Mutating an antibody Fv against a tRNA-binding protein

The target is a tRNA-binding protein from the Terrabacteria group, possibly a single domain of it: MNDIDLRVGVILSAEEFPEARRPAWKLLIHVGPLGTLRSSAQITRYPREELVGRRVVVAVNLGEKQIANFISQCLVLAAVDDEGTPYLLGVDEGAEPGQRVA

The starting antibody Fv: VH: EVQLVESGGGLVKPGGSLRLSCAASGFTVNDYIMHWVRQTPEKRLEWVATIIFKSNIKYFPDSVKGRFTISRDNAKNSLYLQMNSLRAEDTAVYYCARETILTDPQFKLFIDVWGQGTTVTVSS VL: DIVMTQTPLSLSVTPGQPASISCKSSQRVSTSESFNELNWYLQKPGQSPQLLIYYASNRFSGVPDRFSGSGSGTDFTLKISRVEAEDVGVYYCMQQKTAPYTFGGGTKVEIK

Structure prediction before any mutation:
Amino acid sequence: MNDIDLRVGVILSAEEFPEARRPAWKLLIHVGPLGTLRSSAQITRYPREELVGRRVVVAVNLGEKQIANFISQCLVLAAVDDEGTPYLLGVDEGAEPGQRVA
Amino acid sequence: EVQLVESGGGLVKPGGSLRLSCAASGFTVNDYIMHWVRQTPEKRLEWVATIIFKSNIKYFPDSVKGRFTISRDNAKNSLYLQMNSLRAEDTAVYYCARETILTDPQFKLFIDVWGQGTTVTVSS
Amino acid sequence: DIVMTQTPLSLSVTPGQPASISCKSSQRVSTSESFNELNWYLQKPGQSPQLLIYYASNRFSGVPDRFSGSGSGTDFTLKISRVEAEDVGVYYCMQQKTAPYTFGGGTKVEIK
Repeated sequence: MNDIDLRVGVILSAEEFPEARRPAWKLLIHVGPLGTLRSSAQITRYPREELVGRRVVVAVNLGEKQIANFISQCLVLAAVDDEGTPYLLGVDEGAEPGQRVA
Repeated sequence: EVQLVESGGGLVKPGGSLRLSCAASGFTVNDYIMHWVRQTPEKRLEWVATIIFKSNIKYFPDSVKGRFTISRDNAKNSLYLQMNSLRAEDTAVYYCARETILTDPQFKLFIDVWGQGTTVTVSS
Repeated sequence: DIVMTQTPLSLSVTPGQPASISCKSSQRVSTSESFNELNWYLQKPGQSPQLLIYYASNRFSGVPDRFSGSGSGTDFTLKISRVEAEDVGVYYCMQQKTAPYTFGGGTKVEIK
């Protein structure tokens, strides 16, 4: 059985990604015992300084994706409206990186 | 000049407590991932604590979890290791260490700066 | 825990000759071929450890090009093409993929 594996992550760094076809940030995300993972996320509506230290929900078992010169290893989850605007899923301050989201 | 200087080591009896300090210069502690790593008398290196900047998330191996606490004081630009319920196997040289994140073109993380170490001896 | 096994435990090397140190991990220390989270440190006599190689094969700033790292997944190698007197000390591999972060047992390099 192959369920989507969702974990709590903490963004350690958010960097510009000019090589991406669509506006995106390059993210480094701490996922506790699973280590640190890279992600390309189309969440540039969020300023980079707001993202660092933020708890996010990540899918960790969807495989890697090469995006231009960057390897993305997990998917940052967001609610998406009809216009494609992302709204990040958050987790309360007591949650620790790497905890399963059920 | 980036530098880490540990202090607070000494001789302590089993069951006792000790607080190690690490003074940082040339960089801001709260901007980095910081570690404590110890070296046993047999020269084995053992990681004992991590604190992740800004989020204040802390990690410990099972061997010290519940006995050791890591903290920082941003005003003093310092890192601390509080060691309680000390055991003979905690005898080691304790190093403070900084981990750097490279960001371009790919993220890479590595410990790039170590202090000189401070010696803790746990003996009856 | 990921166990890091270094071989040999010690090397006695004639100056100018090559040396090779193996580090094997009990589990993969990589999330891809590009992210082998295996670092190499040298501890010279009387000093604290210093970084030589990060992410299996990248030389840290100021490290001579006679040092090279290779490998992926679970099998890693540090090579010194021509050992010099200043290379004496204990070499450690370290994985930082997953806490608890773990070190190899060390390889002592001496000049004979």

The site lies mostly on target strands, where hydrophobic Leu12, Leu28 and Phe70 mix with polar Glu15, Lys26, His30 and Arg38. Antibody residues carry H: or L: for the heavy or light chain, target residues have no prefix, and numbering is sequential along each chain.

All structures and binding effects here are computed predictions rather than measurements. Each mutant is compared with the reference, the best design so far.

What do H:Q106V and L:F35L do?

Prediction: The pair is expected to hurt. In CDR-H3, valine loses glutamine's hydrogen bond to the Asn69 backbone and its contact with Phe70. In CDR-L1, phenylalanine lies against Arg38, Ile71 and Gln73, whereas leucine only grazes Arg38. Either loss could be responsible.

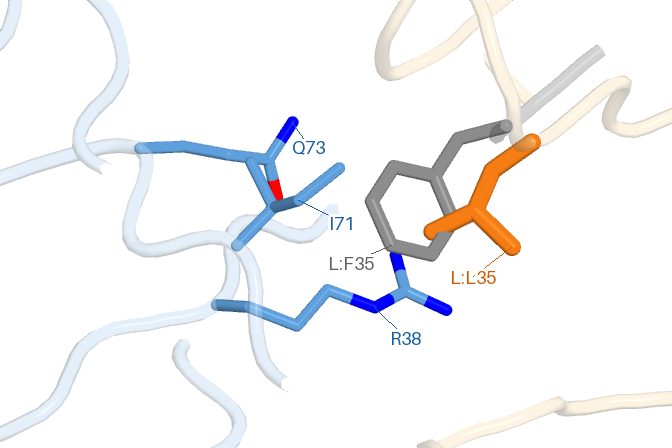
L:F35L near Arg38, Ile71 and Gln73, with the old side chain gray, the new one orange and target residues blue. In every panel, a dashed line is a polar contact in that particular model; the text goes by what most predictions agree on, which may be fewer bonds.

How do H:S55T, H:L109P and L:Y55H fare together?

Prediction: They are predicted to be strongly deleterious. H:Thr55 reaches Gly53, but L:His55 loses a faint contact with Arg38, and H:Pro109 keeps Leu28 while releasing Thr36. Proline's constrained backbone may distort CDR-H3, since H:Ile101 and H:Thr103 also lose their packing.

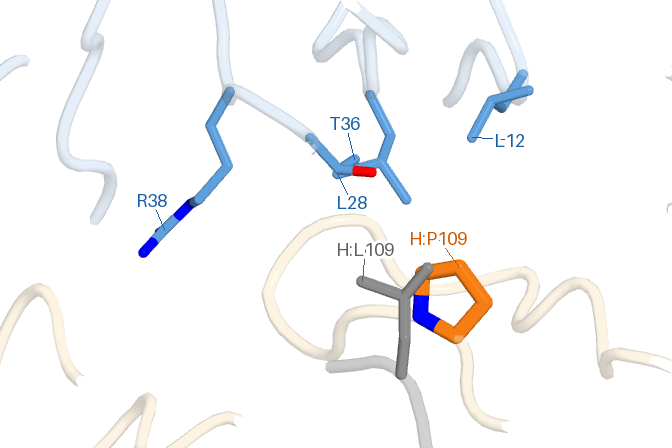
H:L109P with Leu12, Leu28, Thr36 and Arg38.

What about H:S55T alone?

Prediction: This mutation is expected to help, and it enters the reference. In CDR-H2, serine only brushes Val10, while threonine rests against Gly53. Its extra methyl group probably fills space beside a target residue that has no side chain.

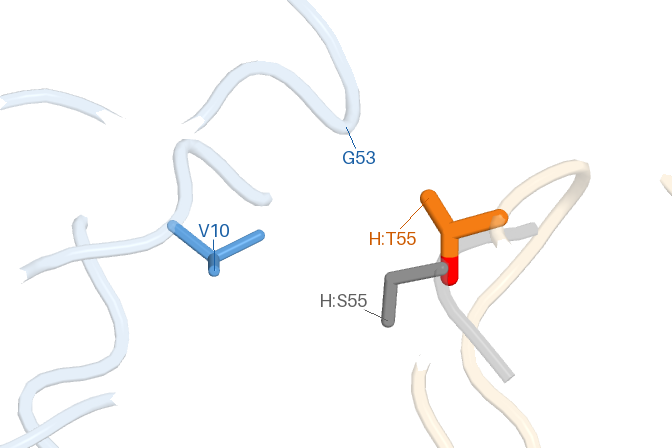
H:S55T beside Val10 and Gly53.

What happens with H:F53N and H:F107L?

Prediction: The pair is predicted to be beneficial, and both are carried forward. H:Asn53 trades packing against Leu12 and Val52 for a hydrogen bond to the Leu12 backbone, a role suited to a small amide. In CDR-H3, H:Leu107 gives up packing with Ser13 and Arg38 but keeps the other contacts, including its backbone hydrogen bond to Arg38. This mutant cannot separate their contributions.

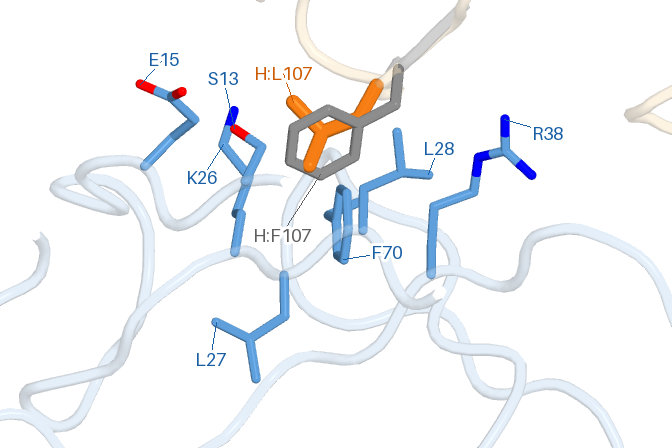
H:F107L among Ser13, Glu15, Lys26, Leu28, Arg38 and Phe70.

What follows from H:N53D with H:T103R?

Prediction: This mutant is expected to hurt. H:Arg103 adds a salt bridge to the existing contact with Glu15, but H:Asp53 loses the bond to the Leu12 backbone. Unlike asparagine, charged aspartate cannot donate a side-chain hydrogen bond, which may explain that loss.

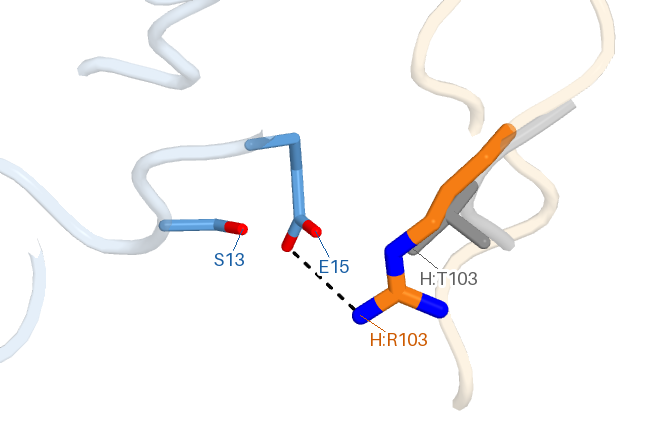
H:T103R beside Ser13 and Glu15.

How does CDR-L1 respond to L:S32K and L:F35Q?

Prediction: Together they are expected to hurt badly. Lysine still touches Glu64 but lacks serine's hydrogen bond to it. Glutamine bonds to Arg38 yet surrenders the ring's packing across Arg38, Ile71 and Gln73. L:Thr98 also loses its bond to the Pro33 backbone, so the new polar contact seems poor compensation.

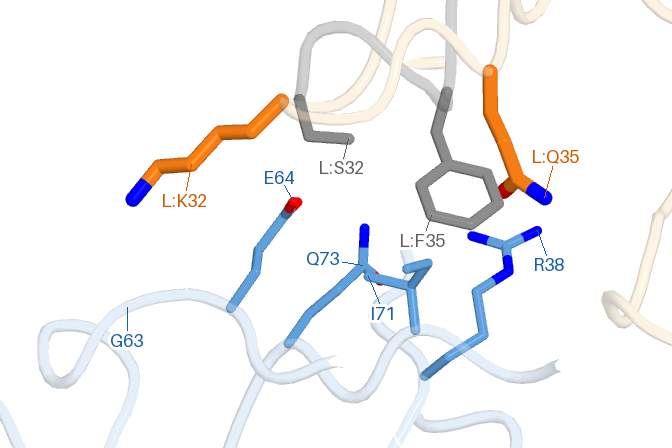
L:F35Q and L:S32K with Arg38, Glu64, Ile71 and Gln73.

What is the effect of H:T55V, H:I57Q and L:F35H?

Prediction: The combination is predicted to be highly deleterious. H:Val55 adds contacts with Val10 and Leu12, but H:Gln57 leaves Val10 and L:His35 merely skims Arg38. The antibody shifts on the target and H:Asn53 loses its hydrogen bond, making blame hard to assign.

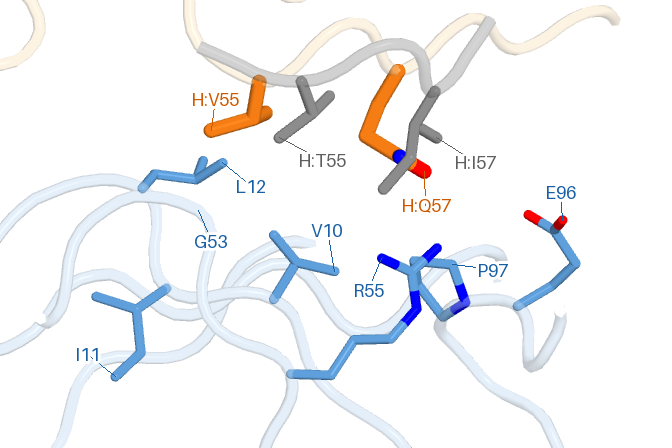
H:T55V and H:I57Q near Val10, Leu12, Gly53 and Pro97.

What does H:Y59R do by itself?

Prediction: It is expected to hurt. Like tyrosine, arginine at this CDR-H2 position lies against His30 and hydrogen-bonds to it, but nearby H:Ile57 loses Pro97. The rigid ring may support this patch better than a flexible, charged chain.

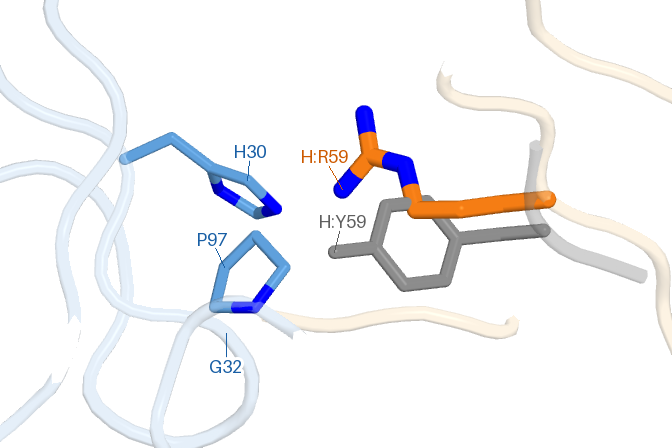
H:Y59R with His30, Gly32 and Pro97.

How do H:I52L, H:L107F and L:A99P work out?

Prediction: They are expected to help, and all three join the reference. H:Leu52 settles against Leu12 and His30, which isoleucine scarcely reaches, perhaps because leucine branches farther from the backbone. H:Phe107 regains packing with Ser13 and Arg38, and L:Pro99 brings a faint CDR-L3 contact with Gly32. The gain belongs to the set.

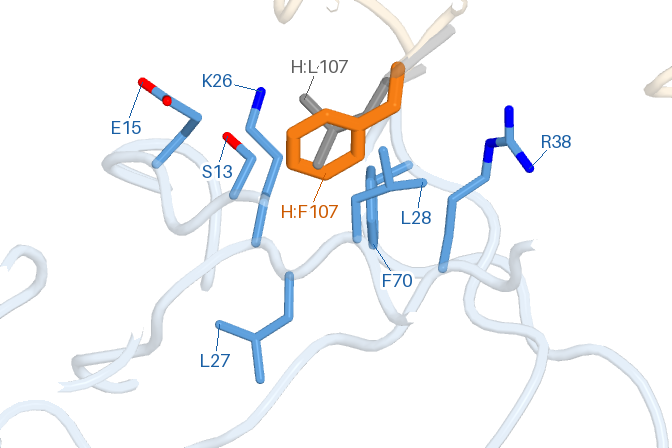
H:L107F among Ser13, Glu15, Lys26, Leu28, Arg38 and Phe70.

What comes of H:L52H with H:F107Y?

Prediction: The pair is predicted to be severely deleterious. H:His52 keeps Leu12 but loses His30, and neighbouring CDR-H2 contacts with Gly53 and Pro97 disappear. H:Tyr107 exchanges packing with Ser13 and Arg38 for hydrogen bonds to Ser13 and the Glu15 and Lys26 backbones. Those bonds may not repay the cost of burying polar groups.

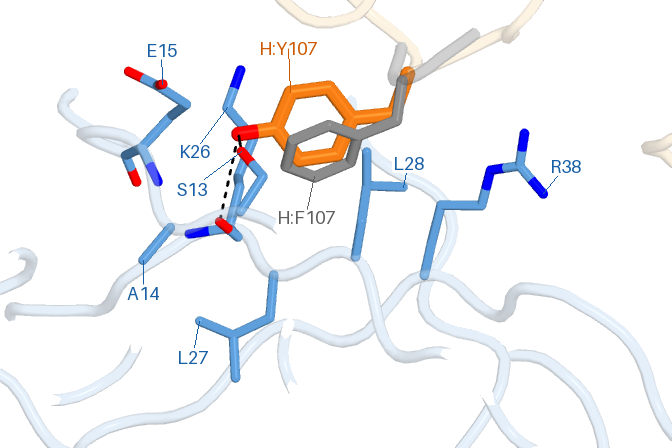
H:F107Y near Ser13, Glu15, Lys26 and Arg38.

What about H:T103P?

Prediction: It is predicted to be neutral, so the reference keeps threonine. Proline sits against Glu15 as threonine does, and the H:Pro105 backbone gains a bond to Lys26. The threonine hydroxyl appears dispensable.

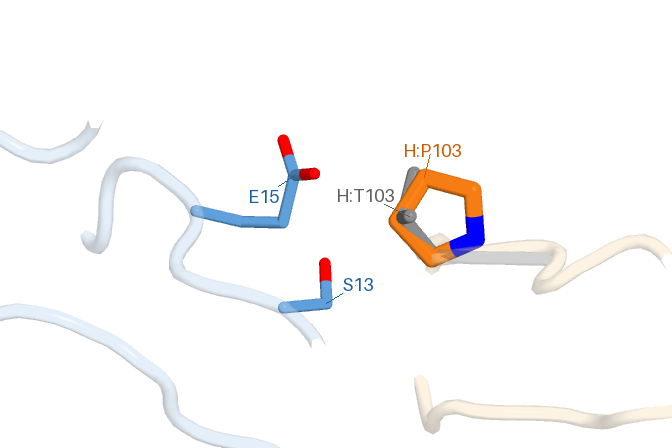
H:T103P beside Ser13 and Glu15.

How does a mutant with H:T103I, L:T31Y and L:F35H compare?

Prediction: These mutations are expected to hurt. H:Ile103 reaches Lys26 as well as Glu15. L:Tyr31 abandons threonine's Leu37 contact and Gln73 hydrogen bond to cover Arg38, Ile71 and Gln73, which L:His35 largely vacates. Light-chain bonds to Glu64 and Pro33 also vanish, suggesting that a ring supplied from another position is an imperfect substitute.

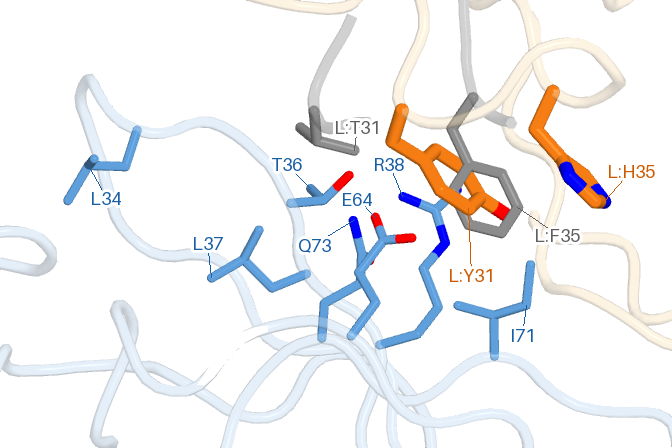
L:T31Y and L:F35H with Leu37, Arg38, Glu64, Ile71 and Gln73.

What do H:N53F, H:F107L and L:T98S do together?

Prediction: They are predicted to be deleterious. H:Phe53 lies against Leu12 and Val52, and L:Ser98 still touches Pro33, but each position loses a hydrogen bond to the target backbone. H:Leu107 again sheds packing with Ser13 and Arg38. The missing bonds are a plausible cause.

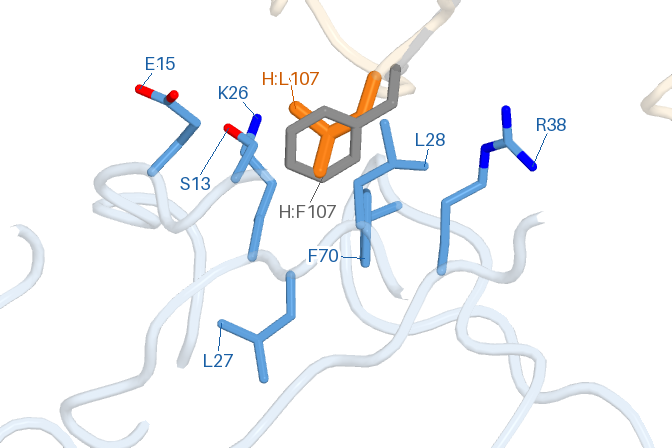
H:F107L with Ser13, Lys26, Leu28, Arg38 and Phe70.

And H:F107L on its own?

Prediction: The mutation is predicted to be neutral, and phenylalanine stays. Leucine covers less of the target but retains the backbone bond to Arg38, while L:Glu37 gains a salt bridge to that residue. This suggests that the accompanying mutations drive the outcomes of the earlier mutants that swap leucine and phenylalanine here.

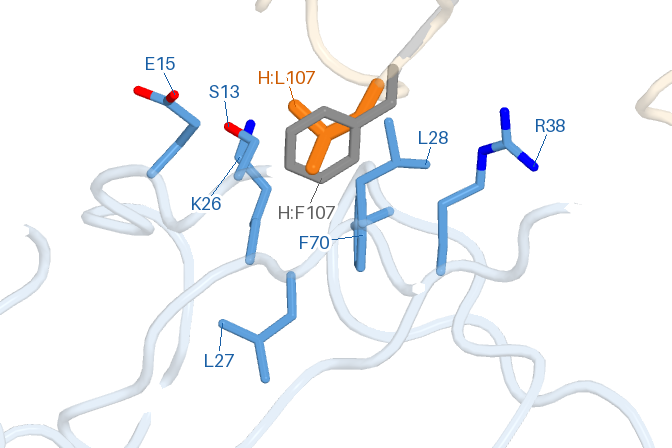
H:F107L amid Glu15, Lys26, Leu27, Leu28 and Arg38.

What results from H:Y59K and H:F107W?

Prediction: The pair is expected to hurt. H:Lys59 loses tyrosine's hydrogen bond and close contact with His30. H:Trp107 keeps phenylalanine's contacts and bonds to Ser13, but H:Ile101 parts from Leu12 and Ser13. A looser hold on His30, crowding by the larger ring, or both could be responsible.

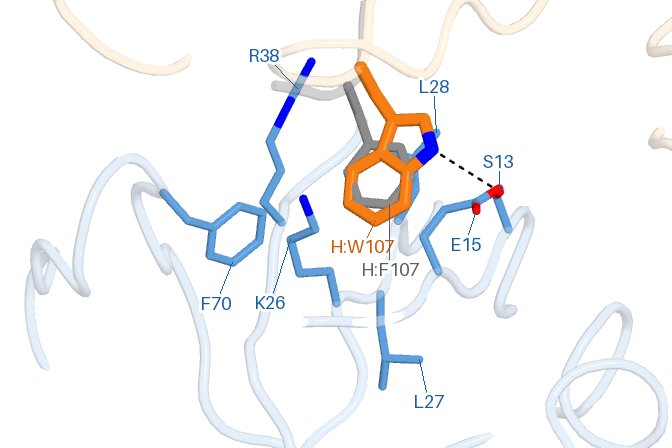
H:F107W among Ser13, Glu15, Lys26, Leu28, Arg38 and Phe70.

How do H:I33F and L:K97R fare?

Prediction: They are predicted to be deleterious. Both firm up marginal contacts: H:Phe33 in CDR-H1 presses against Leu12, and L:Arg97 in CDR-L3 bonds to the Leu34 backbone. However, H:Ile57 loses Pro97 and H:Ile101 loses Leu12 and Ser13, so the added bulk may displace useful packing.

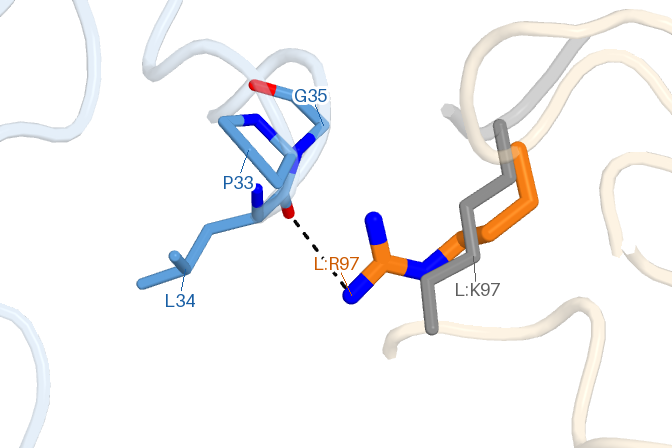
L:K97R beside Pro33, Leu34 and Gly35.

The best design overall carries H:I52L, H:F53N, H:S55T and L:A99P. It is predicted to be far better than the start, with a confidently modelled interface: VH: EVQLVESGGGLVKPGGSLRLSCAASGFTVNDYIMHWVRQTPEKRLEWVATILNKTNIKYFPDSVKGRFTISRDNAKNSLYLQMNSLRAEDTAVYYCARETILTDPQFKLFIDVWGQGTTVTVSS VL: DIVMTQTPLSLSVTPGQPASISCKSSQRVSTSESFNELNWYLQKPGQSPQLLIYYASNRFSGVPDRFSGSGSGTDFTLKISRVEAEDVGVYYCMQQKTPPYTFGGGTKVEIK

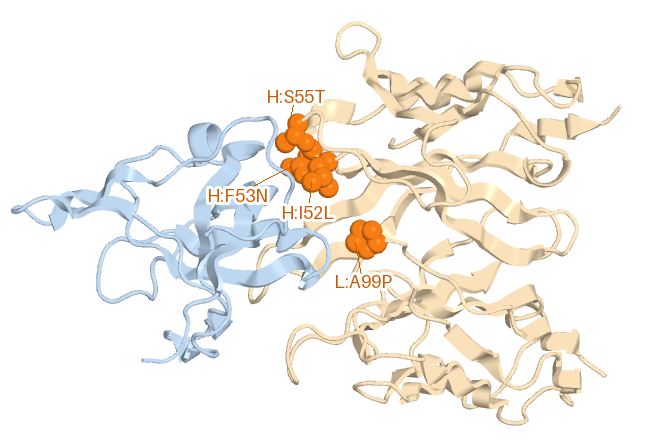
The final complex, with the target pale blue, the antibody pale orange and side chains that differ from the start as orange spheres.

What does this target want from a binder?

In CDR-H2, the predictions favor leucine at H:52 against Leu12 and His30, asparagine at H:53 bonding to the Leu12 backbone, threonine at H:55 beside Gly53, hydrophobic isoleucine at H:57 and tyrosine at H:59 on His30. Of these, only H:Thr55 and H:Tyr59 are supported by single mutations.

In CDR-H3, they favor phenylalanine or leucine at H:107, surrounded by the contacts of H:Ile101, H:Gln106 and H:Leu109, while H:103 accepts threonine or proline. On the light chain, they favor L:Phe35 across Arg38, Ile71 and Gln73, with small hydrogen-bonding residues in L:Thr31, L:Ser32 and L:Thr98.

The predictions argue against positive charge at H:59 and, on the evidence of combined mutations only, against proline at H:109, histidine at H:52, larger rings at H:107 and replacing L:Phe35. An extra hydrogen bond or salt bridge often fails to pay off when established contacts are lost along the way.